Scientist: How can a nanobody grip a site that combines a strand's backbone hydrogen-bonding groups with a helix bearing both greasy and charged side chains? The target is an Asp23/Gls24 family envelope stress response protein from Eubacteriales: MDVSAQSKSGRLNISEAVIGRIAQLVVRDVEGVYSMAPSPSRMRDIVLRSQRNRSILTRMNAGVAELDIYVKIKQGYRIKTVAEEIQNYVKEAVQNMTSIAVSKVNVYVQDVCVGKE

The starting nanobody, numbered sequentially, is: QVQLVESGGGSVQAGGSLRLSCAASGSIDDFLSMAWFRQAPGKGREGVAVISSSTYYADAVKGRFTISQDNAKNTLYLQMNSLKPEDTAMYYCAAVYVLGDSLNLFDPDLYNYWGQGTQVTVSS

Predicted starting complex, target first:
Amino acid sequence: MDVSAQSKSGRLNISEAVIGRIAQLVVRDVEGVYSMAPSPSRMRDIVLRSQRNRSILTRMNAGVAELDIYVKIKQGYRIKTVAEEIQNYVKEAVQNMTSIAVSKVNVYVQDVCVGKE
Amino acid sequence: QVQLVESGGGSVQAGGSLRLSCAASGSIDDFLSMAWFRQAPGKGREGVAVISSSTYYADAVKGRFTISQDNAKNTLYLQMNSLKPEDTAMYYCAAVYVLGDSLNLFDPDLYNYWGQGTQVTVSS
């Protein structure tokens, strides 16, 4: 699904924004998540003069969602366990709330942060 | 946090061999992906070899370089054989905690832990 397949591109963009919003709410509630983290700068963001390094990037591929999620984890948690919970909770919430299937949830742990938030 | 320190660089004649090491310290989790990148003067960093659940190599080094890992010592290795002048570059060890699939593991933007680099120079 590309921009031309989004001839009603506002509709596809709205869906991506909704998916991202659901994911963000869910990720914040996962035990061991310290905070969201910014994604690295991309050439697209530079060209569009976007200054948002979004923590959740959503792509639609053949009507199925793929997500990249950037987080910081609290010290003292198993990184893999927290990342797996993020994957599971996000996939479940997005599918339940939007009926859009989620094929991939990639979780990037950008930092491990000490204690008192 | 993961700290990475490379060693083993140096100068060799074409056709020679070098073995690079990358000592990883800090909290190491079993899903940590690690890679060797290189950067020639005036060029961007390019992926050389990646170790995750499997090993992957850039086309330019297949059959000549071998990535490996010593789990007991948290050390990543790059055995470089049949070196060519084109292999001259600063070599960097990189790591990332990522859980997912179909990732472009040769994309340097995936990696958030980097060593200082070790220079490899291959004379013709």

Colleague: All structures here are predicted, and the binding verdicts are computed from them, not measured. Initially, the binder's CDR3 loop pairs backbone to backbone with the strand, Y97 with target V109 and L99 with target V107.

Scientist: Does binding rise after Y97F+D101F+N104D? Y97 rests against target I79 and V109, D101's backbone bonds to target N106, and N104 has no steady partner.

Colleague: No, predicted binding falls sharply. No reliable pose emerges, so contacts cannot explain why.

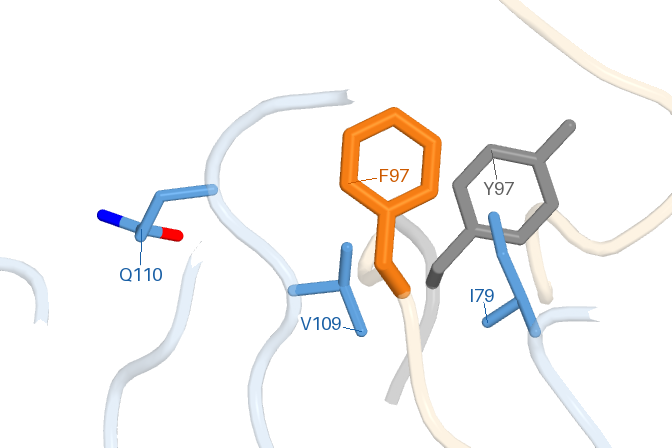
Y97F (old side chain gray, new orange) with target I79, V109 and Q110 (blue). These views use one predicted model apiece and draw its polar contacts as dashes; some don't hold up in repeat predictions, and the text doesn't count them.

Scientist: What's the verdict on Y97F+N104D+F106V? It repeats two mutations and replaces F106, which lacks stable contacts.

Colleague: Unfavourable, with weaker predicted binding and an uncertain pose. Losing the tyrosine hydroxyl may hurt both variants, but neither isolates it.

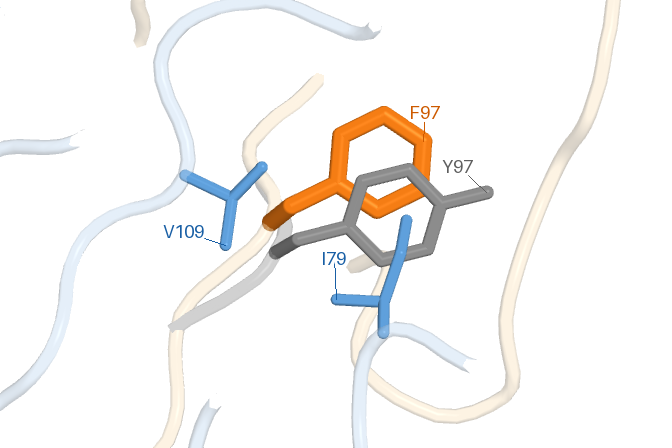
Y97F with target I79 and V109.

Scientist: Is L103E+N104D+D107N stronger or weaker than the parent? Of these positions, only L103 touches the target, at N106.

Colleague: A stronger predicted binder, and the new parent. The pose shifts: E103 forms a salt bridge with target K104, and D104 with target R44, despite target D68 nearby. N107 stays unengaged, and binder N112 loses its hydrogen bonds. Charge pairing probably outweighs the costs.

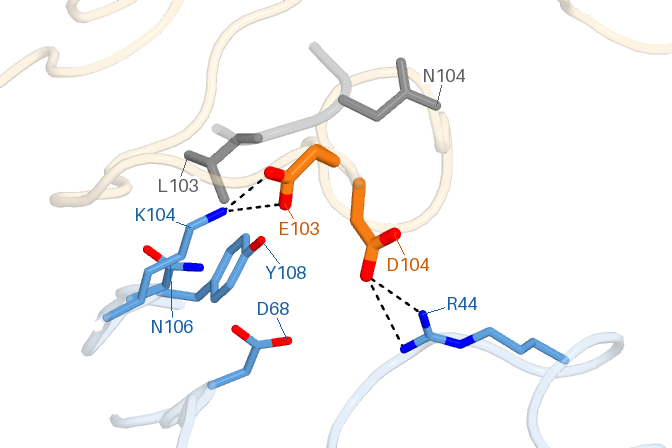
L103E+N104D with target R44, D68, K104 and N106.

Scientist: Does D30S+L99H+N112Y raise binding? L99 nestles against target A83, E84 and Q87, while D30 and N112 only graze the target.

Colleague: No, computed binding drops steeply, without a dependable pose. Polar histidine may fit poorly against the helix.

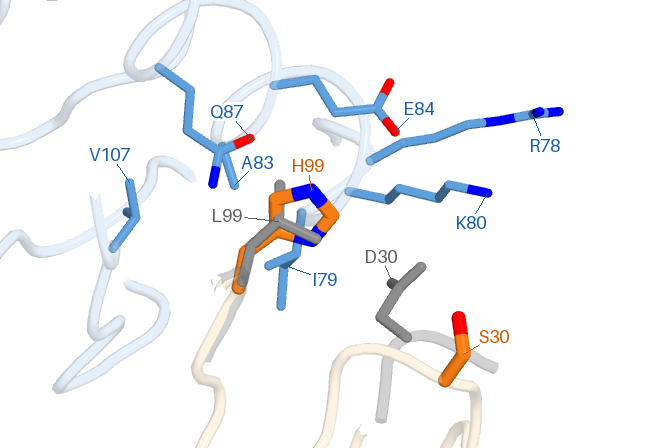
L99H+D30S with target K80, A83, E84 and Q87.

Scientist: How does D30E+L32F+L110P fare? D30 brushes target R78 and K80, L32 meets target K80, and L110 covers target P40, Y70 and Y108.

Colleague: Unfavourably: modelled binding weakens. E30 skims target K80, F32 disengages, and P110 keeps only target Y108. Lost packing probably outweighs a hydrogen bond regained by binder N112.

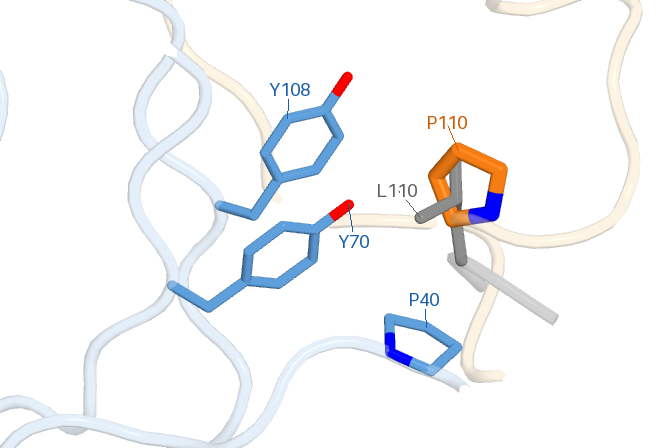
L110P with target P40, Y70 and Y108.

Scientist: Stronger or weaker with E103L+D104N+L110I, which replaces both salt-bridging residues and that same L110?

Colleague: Weaker, by prediction. Both bridges vanish and I110 reaches only target Y108. Either loss could matter.

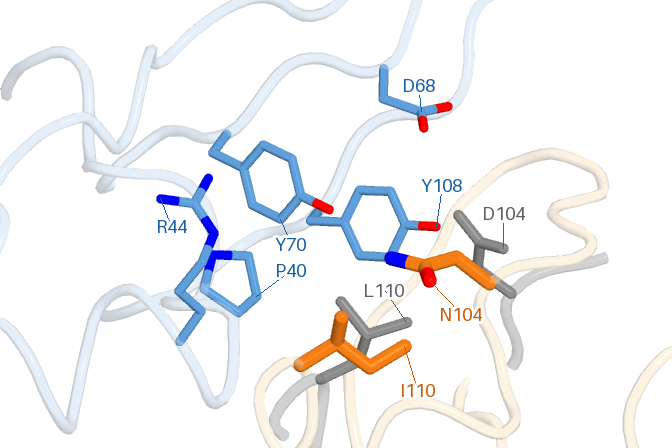
L110I+D104N with target P40, R44, Y70 and Y108.

Scientist: Does binding rise after Y97R+E103L+N107D? Y97 contacts target I79 and V109, E103 pairs with target K104, and N107 is free.

Colleague: No, it is predicted to fall. R97 holds target V109 but loses I79, and L103 finds no partner, suggesting costs in both packing and charge pairing.

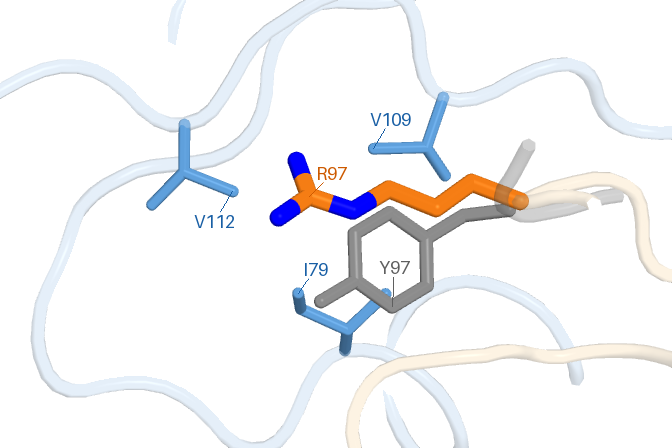
Y97R with target I79, V109 and V112.

Scientist: What's the verdict on E103G+D104S+L110I, again changing the bridging acids and the leucine on target Y108?

Colleague: Very unfavourable, with much weaker predicted binding and no settled pose. Glycine and serine cannot form salt bridges, and might also loosen the loop.

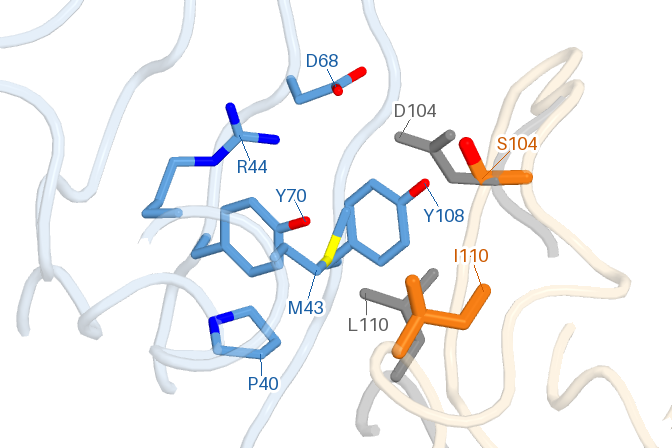
L110I+D104S with target P40, R44, Y70 and Y108.

Scientist: Is Y97L+G100Y+D101L stronger or weaker? Y97 lies on target I79 and V109, G100 skims target Q87, V105 and N106, and D101's backbone bonds to target K104 and N106.

Colleague: Far weaker in the prediction, with placement uncertain. Perhaps tyrosine crowds the strand where glycine fits.

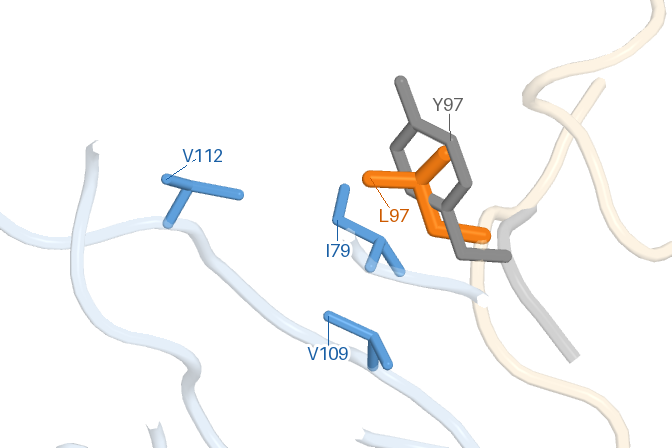
Y97L, overlaid on the parent's pose, with target I79, V109 and V112.

Scientist: Does D101H+L105Y+L110P increase binding? D101 makes those backbone bonds, L105 grazes target Y108, and L110 spans target P40, Y70 and Y108.

Colleague: No, expected binding falls greatly. H101 retains only target N106, P110 only target Y108, and Y105 loses touch, although binder N112 regains a hydrogen bond. Reduced packing plausibly contributes.

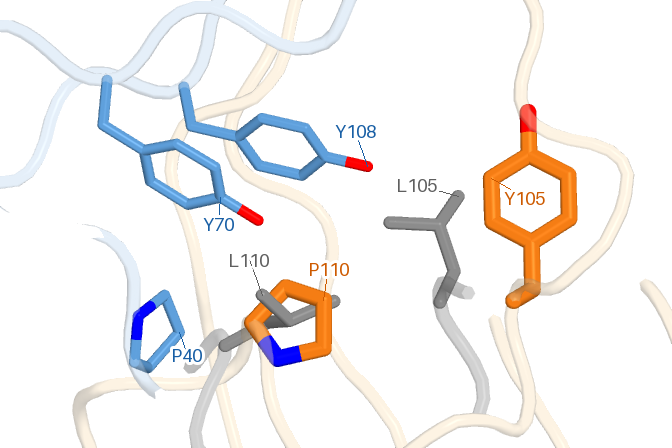
L110P+L105Y with target P40, Y70 and Y108.

Scientist: What about D30V+L99P+S102D? D30 is peripheral, L99 engages helix and strand, and S102 hydrogen-bonds to target Y108.

Colleague: Unfavourable: predicted binding is far weaker, and the pose unresolved. Proline lacks a backbone amide hydrogen, so it probably disrupts pairing with target V107.

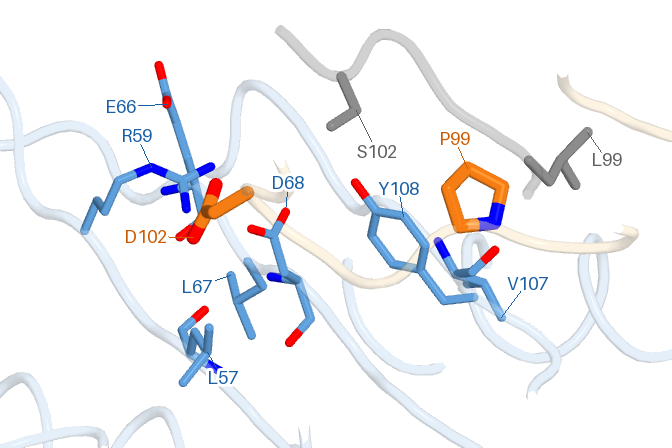
L99P+S102D, overlaid on the parent's pose, with target R59, D68, V107 and Y108.

Scientist: Stronger or weaker with Y56K+V96F+E103P? Only E103 has a steady partner, target K104.

Colleague: A weaker predicted binder. K56 stays unengaged and F96 gains target Y108, which apparently cannot offset the missing salt bridge.

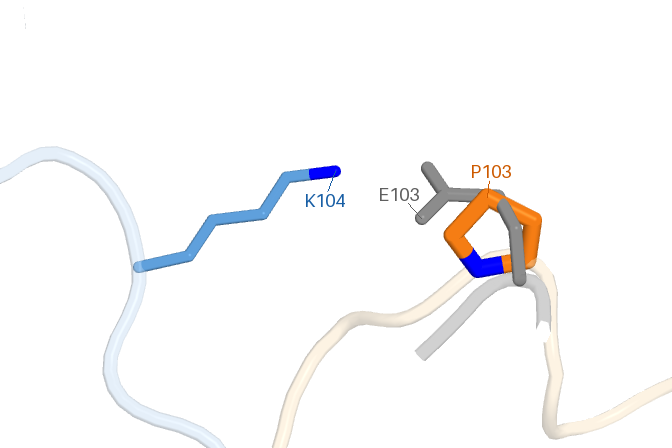
E103P with target K104.

Scientist: Does binding rise after Y97W+L99T+G100V? Y97 and L99 pair with the target strand, which G100 brushes.

Colleague: No, computed binding drops heavily, leaving no trustworthy pose. Branching near the backbone may disturb this close fit, though tryptophan's bulk could too.

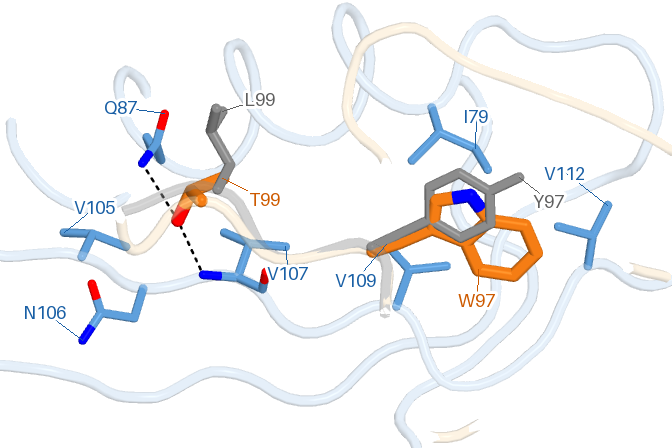
L99T+Y97W with target I79, Q87, V107 and V109.

Scientist: What's the verdict on D30P+L32S+L99N? D30 grazes target K80, L32 leans on it, and L99 sits against the same helix.

Colleague: Unfavourable, with far weaker modelled binding and no clear placement. Making two leucines polar probably removes useful packing.

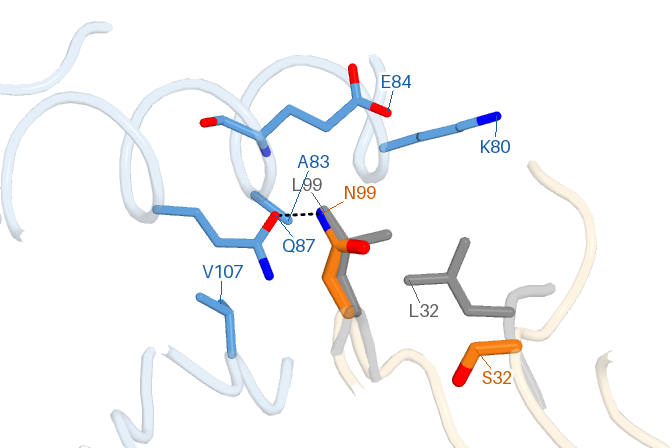
L99N+L32S with target K80, A83, E84 and Q87.

Scientist: Is D30L+G100H+D104E stronger or weaker? D30 and G100 make glancing contacts, and D104 bridges to target R44.

Colleague: Much weaker, as predicted, with a doubtful pose. Glutamate preserves the charge, so crowding at binder position 100 is plausible, though unproven.

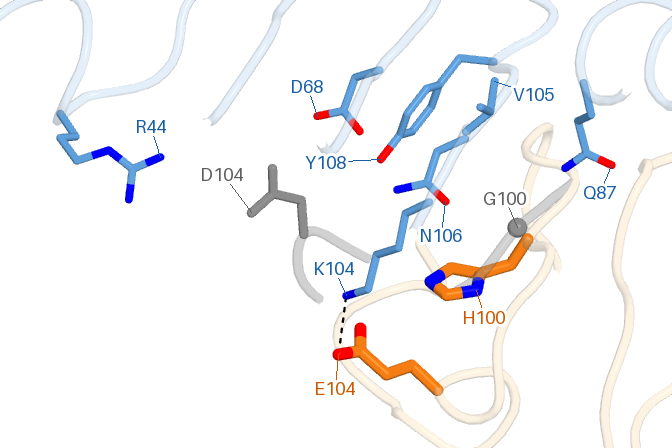
G100H+D104E with target R44, Q87, V105 and N106.

Scientist: Does binding rise after D101F+S102G+F106V? D101's backbone bonds to target K104 and N106, S102 bonds to target Y108, and F106 is unengaged.

Colleague: Yes, predicted binding rises, and this becomes the parent. F101 lies against target K104 and keeps the bond to target N106, which binder D104 now also reaches. G102 and V106 lack steady contacts, and Y97 loses its packing against target V109. The new ring may suit lysine's hydrocarbon stem, but D101F and F106V also appear in weaker variants, so context seems important.

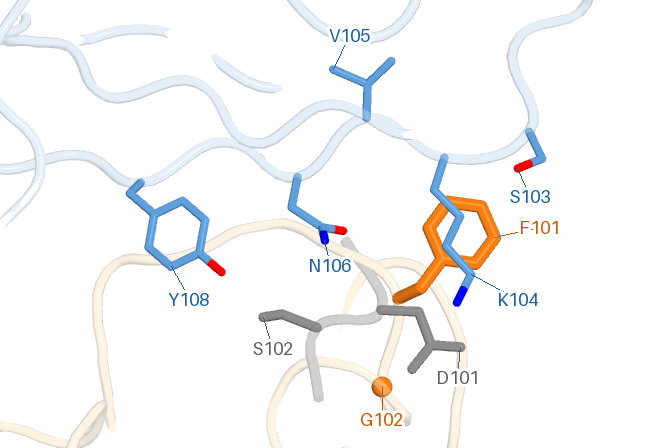
D101F+S102G with target K104, N106 and Y108.

Scientist: How does S53I+G100K+F101Y fare? S53 hydrogen-bonds to target Q87, G100 skims the strand, and F101 covers target K104.

Colleague: Unfavourably, with far weaker predicted binding. I53 touches target Q87, K100 reaches target N106 and Y108, and Y101 bonds to target S103's backbone. However, the binder loses E103's salt bridge, L99's bond to target Q87 and D104's to target N106. The added bulk may displace the loop.

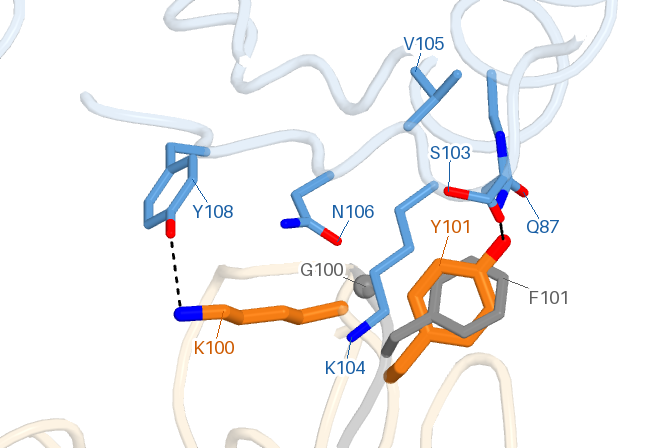
F101Y+G100K with target S103, K104, N106 and Y108.

Scientist: Stronger or weaker with D30Y+S53T+L99V? D30 is now free, S53 bonds to target Q87, and L99 contacts target A83, E84, Q87 and V107.

Colleague: Weaker, the prediction says. Y30 stays free and T53 keeps the bond, but V99 retains only target A83 and V107. Valine seems too short, even with binder L32 gaining target V109.

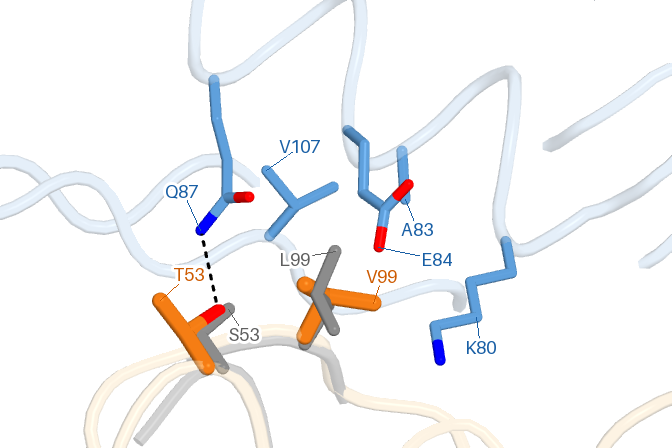
L99V+S53T with target A83, E84, Q87 and V107.

Scientist: Which design is best overall?

Colleague: The one combining L103E+N104D+D107N with D101F+S102G+F106V, predicted to bind far better than the start, with a confidently modelled interface: QVQLVESGGGSVQAGGSLRLSCAASGSIDDFLSMAWFRQAPGKGREGVAVISSSTYYADAVKGRFTISQDNAKNTLYLQMNSLKPEDTAMYYCAAVYVLGFGEDLVNPDLYNYWGQGTQVTVSS

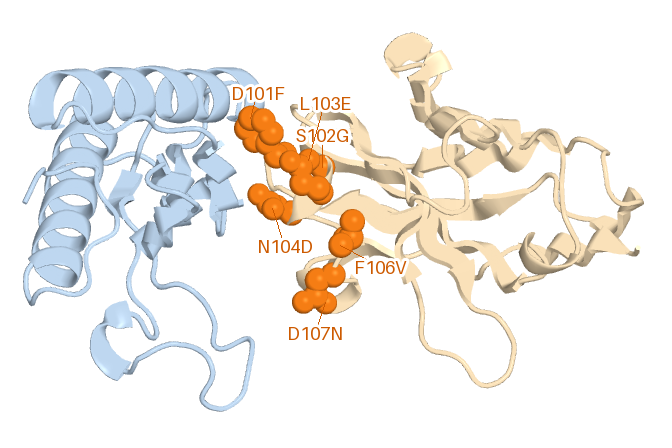
The final complex, with the target pale blue, the binder pale orange and mutated side chains as orange spheres.

Scientist: What does this target want from a binder?

Colleague: The predictions favour a CDR3 that pairs with the target strand at V107 and V109. Along it, they favour tyrosine at 97, a nonpolar V98 against target Y108, a leucine at 99 long enough to reach across the helix, and glycine at 100. Binder L32 adds packing against target I79 and K80, while S53 hydrogen-bonds to target Q87.

Around target K104, they favour an aromatic F101 and the acids E103 and D104, both of which form salt bridges with that lysine in the final model. They disfavour removing those acids, enlarging G100, or replacing Y97, L99 or L110. Since every variant combines mutations, these preferences for individual positions remain inferences.